Designing a minibinder against a HicB family antitoxin

The chemical problem on this HicB family antitoxin from Pseudomonadaceae is to cover a hydrophobic patch while accommodating the charges around it. Helices present phenylalanine, methionine and leucine side chains, flanked by glutamates and by loops carrying aspartate, lysine and proline. The starting binder, 88 residues long, meets this surface mainly through its first two helices.

Target sequence: MSRRALASVASDQEVAVPYQVSLSPEVAEAVRTSIDHSKQSWPEWVDLAISRLMRESKEERENLLADPKPGSRSGKQTLSFRIYPSTLQQIRQLAKENRSNMHTVLSHAFFMHALSTDLSA

Starting binder: SRMASYYRLIQRLMGENLEKNIHNLEILIKVYKNEKADYYEYRKERKAAGLVSPEEKKEQKKIDKDIKKADKAAEKAEKAIEKAKAAQ

Computed backbone of the complex, before any changes:
Amino acid sequence: MSRRALASVASDQEVAVPYQVSLSPEVAEAVRTSIDHSKQSWPEWVDLAISRLMRESKEERENLLADPKPGSRSGKQTLSFRIYPSTLQQIRQLAKENRSNMHTVLSHAFFMHALSTDLSA
Amino acid sequence: SRMASYYRLIQRLMGENLEKNIHNLEILIKVYKNEKADYYEYRKERKAAGLVSPEEKKEQKKIDKDIKKADKAAEKAEKAIEKAKAAQ
């Protein structure tokens, strides 16, 4: 175990892992703006985004995660970030419960959370 | 449907605080319009390929109702944004 990994265990924090999502340019910009404004780490920001989605009503989650067709590849950007394994497991569970996939859950949670950021401060 | 989500989110951002949400609401409307255009292209392709079942046609009618609501909400939001910008 590396010295950085040992320090993470000593702080009683999960060790975040790399992950990726493909977003439209507009959504990617909104996400980057939101995390920059929040002053949070990526794993913290992503965890809050998933938590926000979890707080929506069942009906709203179903509407948000409904995706009856393949998404367009045109114009998408790859966004690389780090994520807690526990958050990743929540994403897997949401995808299963909603007959969706992890990419859809992640992209829509990011969109919802980014648009909920108060930029006026 | 996803279109129903756009309708509700537009209303939420307008209702919570339009002035604080102008930028985010503009992004939301742009994303909605792009997704609506993608949906119509997908629907056109399905029809041309002869792949539209009776169940799919029924779902299309539900989505059309949601699009009508979302279009009205987006138009109202665009007008409200223009008024708010003119007052600044």

All structures and outcomes here come from computation, not from experiment. Each variant is built on the current lead, the best design so far, and compared with it.

1. The change is N24S, in the binder's second helix, where asparagine rests on target L115 and hydrogen-bonds to the backbone of L115 and T117. The modelled interaction is essentially unchanged, so the starting design remains the lead. Serine keeps both contacts with L115, which suggests that the bond to T117 is dispensable.

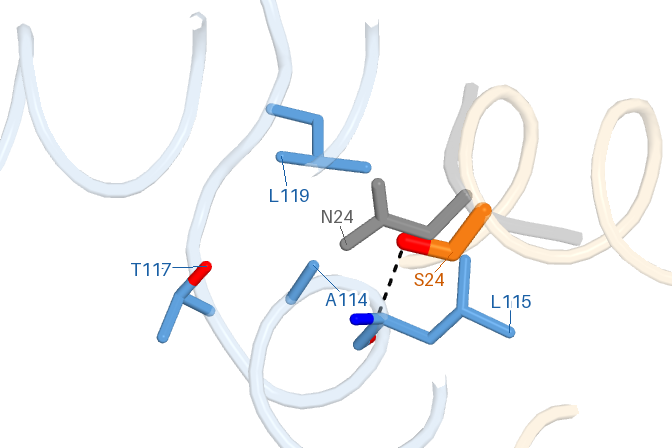
N24S beside target L115, T117 and L119, with the old side chain gray, the new one orange and target residues blue. These views use one predicted model apiece and draw its polar contacts as dashes; a bond that most other predictions lack is treated as absent in the text.

2. This variant combines N24S with Y40L, replacing the same asparagine and a second-helix tyrosine that has no steady target contact. It is expected to be a stronger binder, and both changes are carried forward. S24 now only grazes the target and L40 makes no steady contact, but binder L9 gains packing on target L115, and binder I27 on target F111. Since N24S alone was neutral, Y40L probably contributes indirectly, by itself or together with the serine.

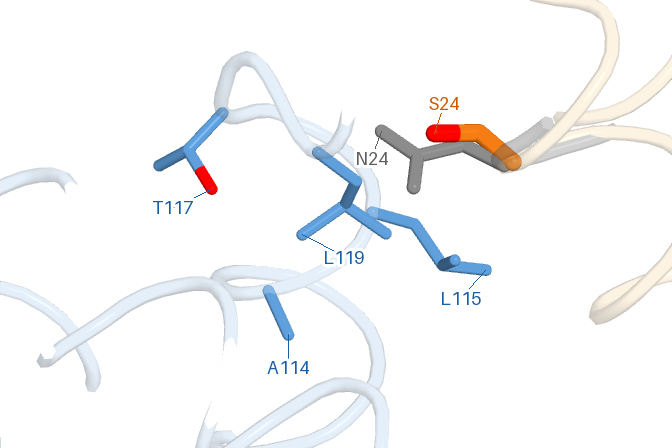
The N24S site with target A114, L115, T117 and L119.

3. R8N replaces a first-helix arginine that forms a salt bridge with target E60. The modelled interaction gets stronger, and this becomes the current lead. Asparagine hydrogen-bonds to the same glutamate, while binder S5 settles against target N63 and binder R12 regains a salt bridge to target E56. A short polar group may satisfy E60 while letting the helix seat more comfortably.

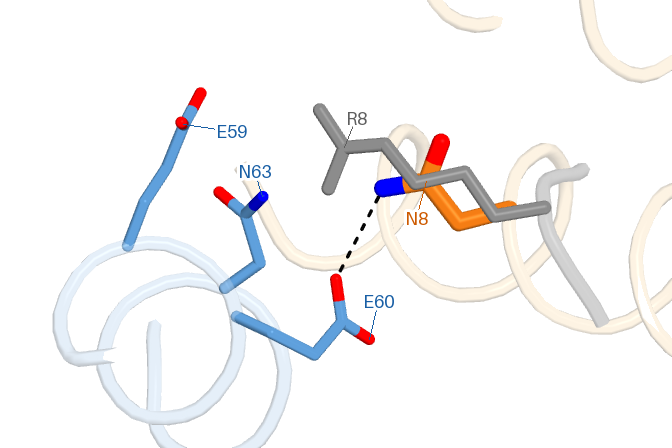
R8N with target E59, E60 and N63.

4. S1P alters the binder's first residue, whose backbone hydrogen-bonds to target N63. The change is predicted to be severely damaging and is dropped. Proline holds no steady contact, and the packing of binder S5 on N63 also disappears. Its ring probably restricts the backbone where the terminus needs to fit against the target.

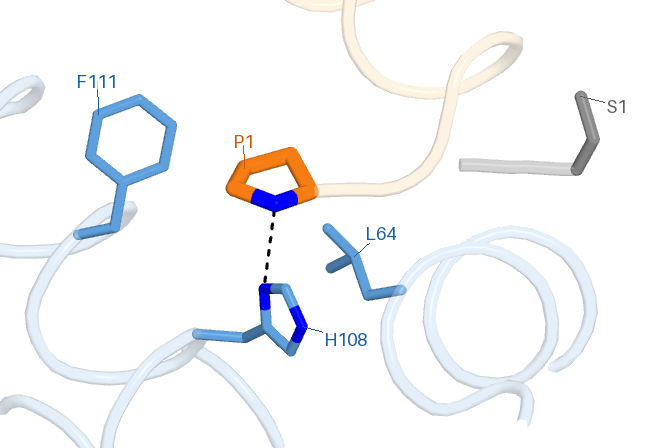
S1P with target L64, H108 and F111, the old binder superimposed on the new pose.

5. N8L swaps the binder asparagine bonded to target E60 for a leucine of similar size. The modelled interaction gets much weaker, so asparagine stays. Leucine scarcely reaches E60, and binder S5 again leaves target N63. The likely cost is a carboxylate left beside a hydrocarbon that cannot hydrogen-bond to it.

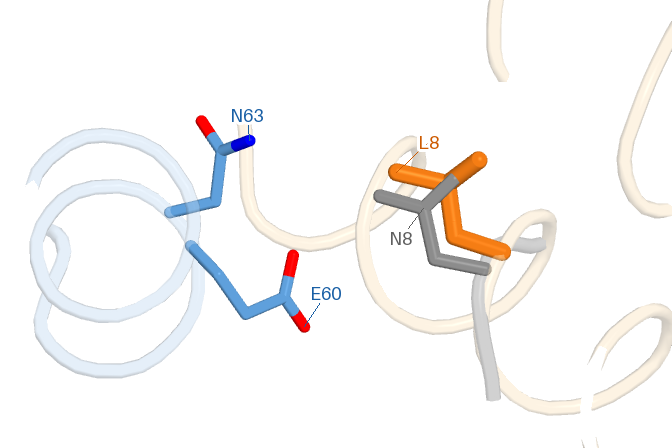
N8L beside target E60 and N63.

6. R2F changes the arginine at the start of the first helix, which in the current lead lies against target H108. This variant is expected to be a weaker binder and is set aside. Phenylalanine packs on target L64 and H108 and makes a backbone hydrogen bond with N63, so the contacts do not explain the loss. Arginine's charge or flexibility may matter here.

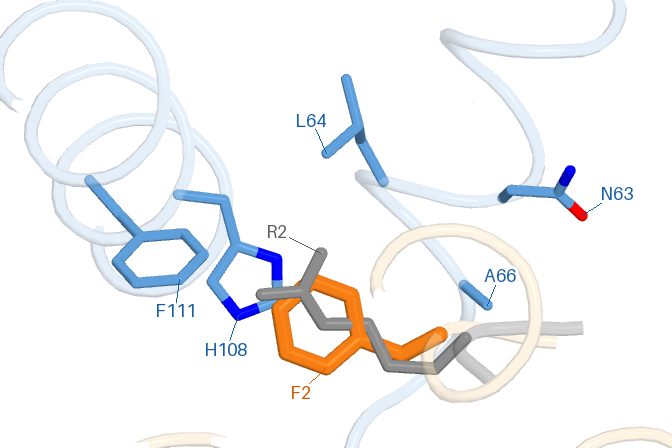
R2F among target N63, L64, A66, H108 and F111.

7. N8Y puts tyrosine in place of the binder asparagine that hydrogen-bonds to target E60. The prediction is that this is damaging, and the lead is unchanged. The ring lies on E60, while the hydrogen bond goes to target E56 instead. Taken with arginine and leucine, this suggests that the position prefers a side chain both short and polar.

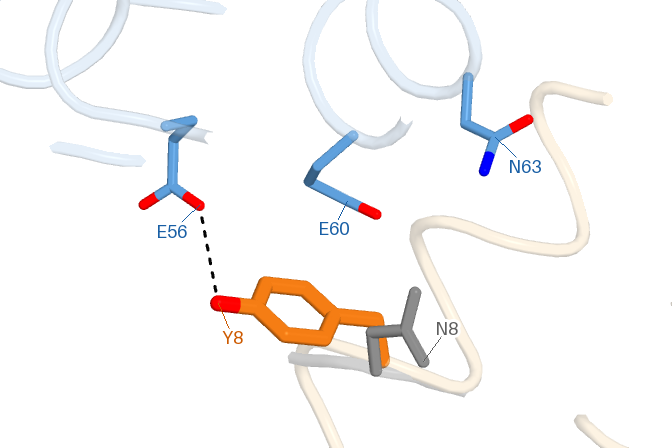
N8Y with target E56, E60 and N63.

8. I27K replaces a second-helix isoleucine that packs on target L115. The modelled interaction weakens, so isoleucine is retained. Lysine still touches L115 and adds a salt bridge to target D118, but binder Y6 loses target F111 and binder H23 loses target L119. An exposed ion pair is probably poor compensation for disturbed hydrophobic packing.

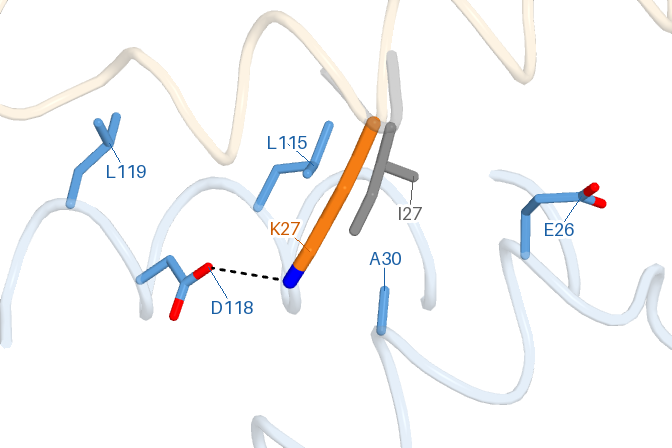
I27K with target E26, A30, L115, D118 and L119.

9. K20M removes the charge from a second-helix lysine that lies against target D118. A much weaker binder is expected, and the change is rejected. Methionine merely brushes target L119, and binder H23 loses its packing there. The positive charge plausibly helps hold this acidic loop alongside the binder.

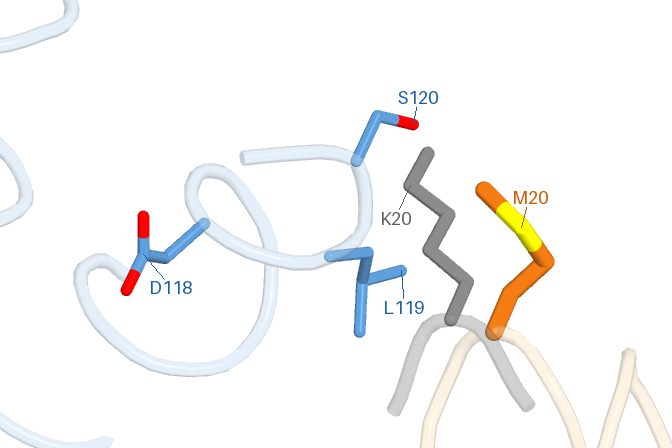
K20M near target D118, L119 and S120.

10. A4H enlarges a first-helix alanine that only just reaches target N63. The change is predicted to be tolerated, with no gain, and is not kept. Histidine packs on N63, while binder E35 comes close to the like-charged target D67. The added contact may be too peripheral to matter, or offset by that repulsion.

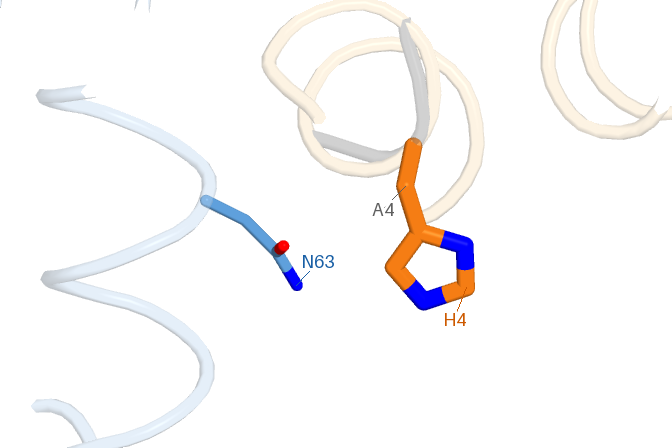
A4H next to target N63.

11. L28M changes a second-helix leucine that sits on target F111 and L115. The modelled interaction becomes far weaker, and leucine stays. Methionine touches the same two residues, so the contacts offer no explanation. Perhaps branched leucine fits this spot more snugly than a linear, flexible chain can.

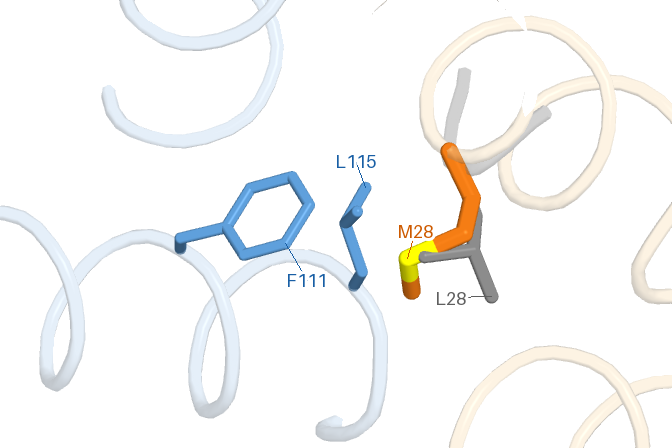
L28M against target F111 and L115.

12. L9F enlarges a first-helix leucine that, in the current lead, makes only glancing contact with target L115. The change is predicted to be advantageous and is carried forward. Phenylalanine packs on target F111, M112 and L115 together. The ring appears to fill space that leucine left open, covering more of the hydrophobic patch.

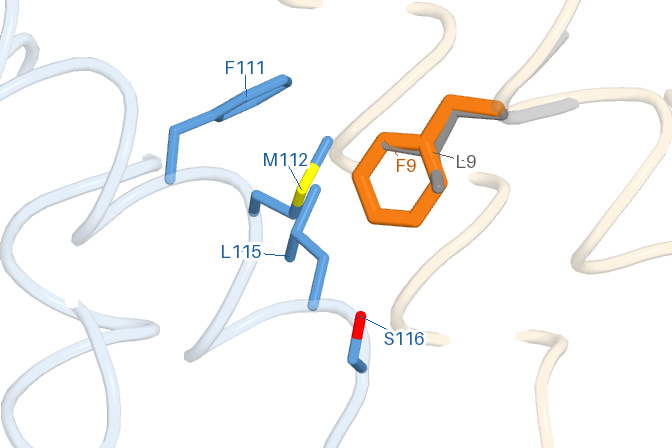
L9F with target F111, M112, L115 and S116.

13. S24A removes the hydroxyl from the binder serine that rests on target L115 and hydrogen-bonds to its backbone. The modelled interaction holds steady, and the lead keeps serine. Alanine preserves the packing without the bond. As asparagine and serine were also equivalent, hydrogen bonding seems to add little here.

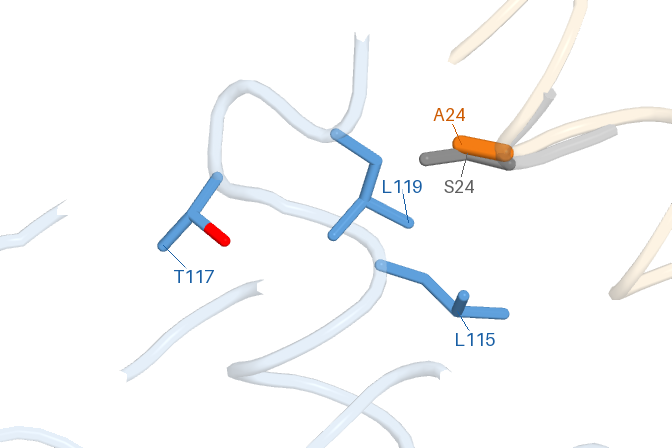
S24A beside target L115, T117 and L119.

14. F9W further enlarges the binder ring that contacts target F111, M112 and L115. This variant is expected to bind about as well, so phenylalanine remains. Tryptophan keeps M112 and hydrogen-bonds to target E60, but gives up F111 and L115. The polar gain and the packing loss may roughly cancel.

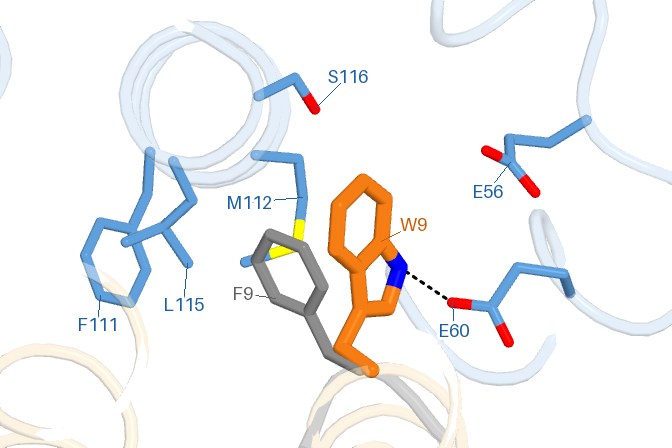
F9W with target E56, E60, F111, M112 and L115.

15. S24L and Y42W come together, replacing the binder serine bonded to target L115 and a second-helix tyrosine lying on target K69 and P70. The pair is predicted to be damaging, and neither is kept. Both new residues pack on the same partners, but the serine's bond is gone, binder Y6 and F9 lose target F111, and binder I27 loses L115. Extra bulk may shift the helices on the patch, though neither change can be singled out.

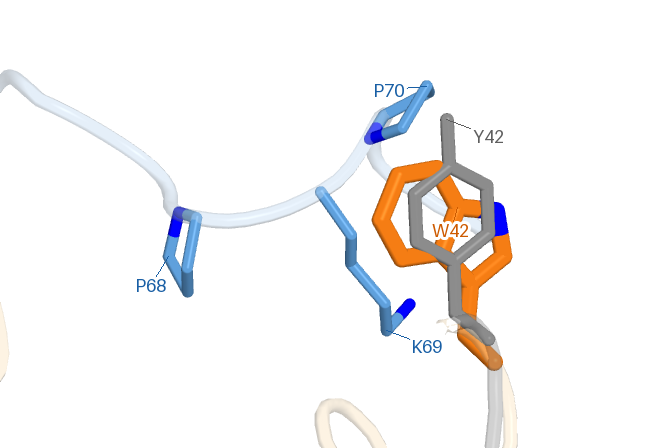
Y42W against target P68, K69 and P70.

16. Y6W replaces the first-helix tyrosine that packs on target F111. The modelled interaction gets weaker, so tyrosine is retained. Tryptophan also packs on F111, and the contacts leave the result unexplained. The larger ring may simply fit less well.

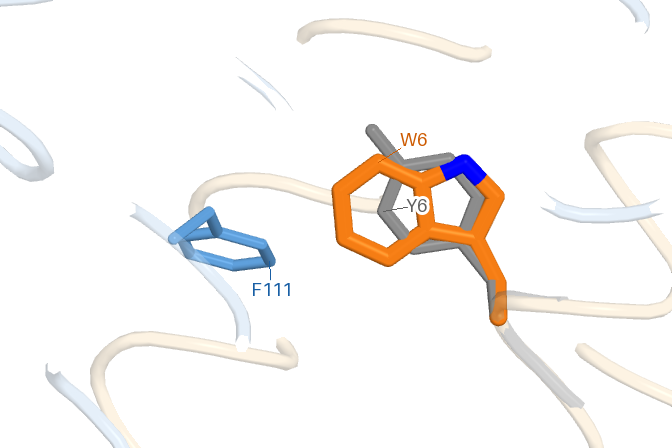
Y6W against target F111.

17. R2Y replaces a binder arginine that now packs on target L64 and H108, hydrogen-bonds to H108, forms a salt bridge with D67 and makes backbone bonds with N63 and A66. The variant is expected to be a weaker binder and is discarded. Tyrosine keeps most of this but loses D67 and A66, while binder F9 slips off target F111. As with phenylalanine, a rigid neutral ring seems a poor substitute for a flexible cation.

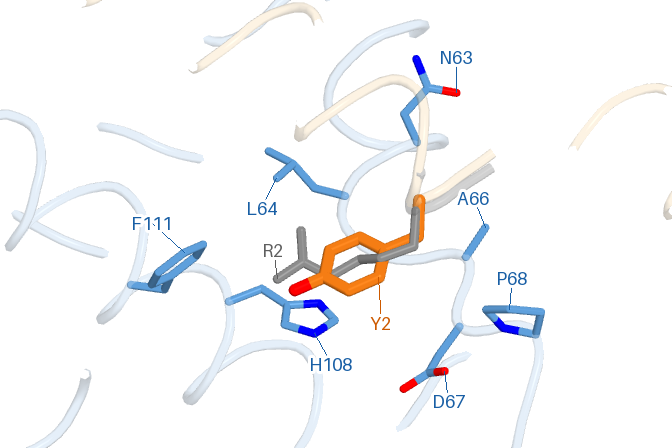
R2Y among target N63, L64, A66, D67 and H108.

18. Y6H and Y42V shrink two binder tyrosines, the first on target F111 and the second on target K69 and P70. Together they are predicted to be tolerated, without displacing the lead. Histidine still packs on F111, whereas valine only skims target P70 and G71. Binder R2 loses its bonds to target A66 and D67, and binder Y39 leaves target P68. These loop contacts may be individually unimportant, although the two changes could compensate for each other.

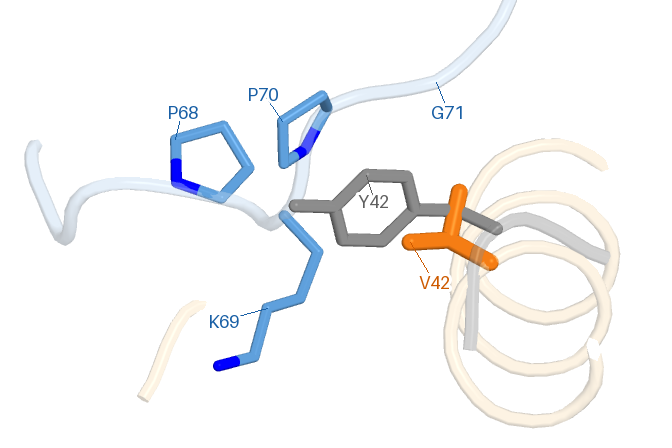
Y42V near target P68, K69, P70 and G71.

19. S1D introduces a negative charge at the binder residue whose backbone bonds to target N63. The modelled interaction is about the same, and serine stays. Aspartate preserves the bond. Set against proline, this suggests that backbone geometry matters more here than the side chain's charge.

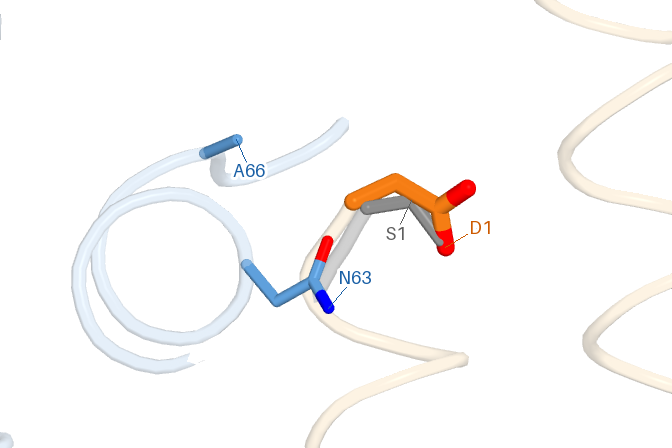
S1D beside target N63 and A66.

The best design is variant 12, which carries R8N, L9F, N24S and Y40L. It is predicted to be a far stronger binder than the starting design, and its interface is modelled with confidence.

Final binder: SRMASYYNFIQRLMGENLEKNIHSLEILIKVYKNEKADYLEYRKERKAAGLVSPEEKKEQKKIDKDIKKADKAAEKAEKAIEKAKAAQ

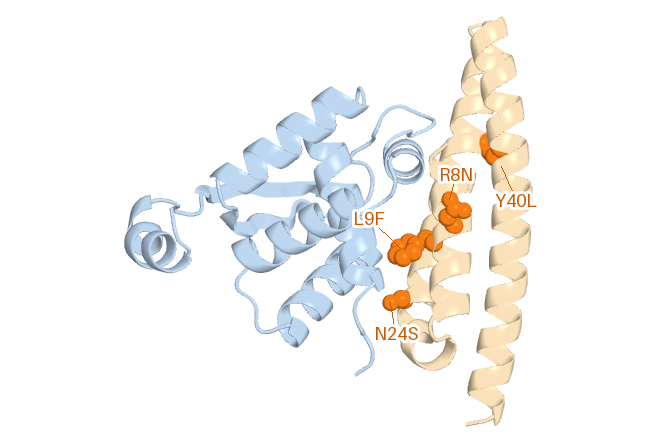
The final complex, with the target pale blue, the binder pale orange and the side chains that differ from the start as orange spheres.

The predictions favor close hydrophobic coverage of target F111, M112 and L115. On the binder, that means phenylalanine or tryptophan at position 9, leucine at 28, isoleucine at 27 and a single aromatic ring at 6. Position 24 accepts asparagine, serine or alanine. Leucine at 40 accompanies a predicted gain without steadily touching the target.

Around the patch, they favor a short polar residue at binder position 8 facing target E60, arginine at 2 beside target H108 and D67, lysine at 20 near target D118, and a first residue whose backbone can bond to target N63. Salt bridges from binder R12 to target E56 and from binder K30 to target E26 are also present, though their value is untested.

The changes to avoid, on these predictions, are above all proline at binder position 1, leucine at 8, and methionine at 20 or 28. Phenylalanine or tyrosine at 2, tryptophan at 6, tyrosine at 8 and lysine at 27 are also disfavored, even where they add a contact.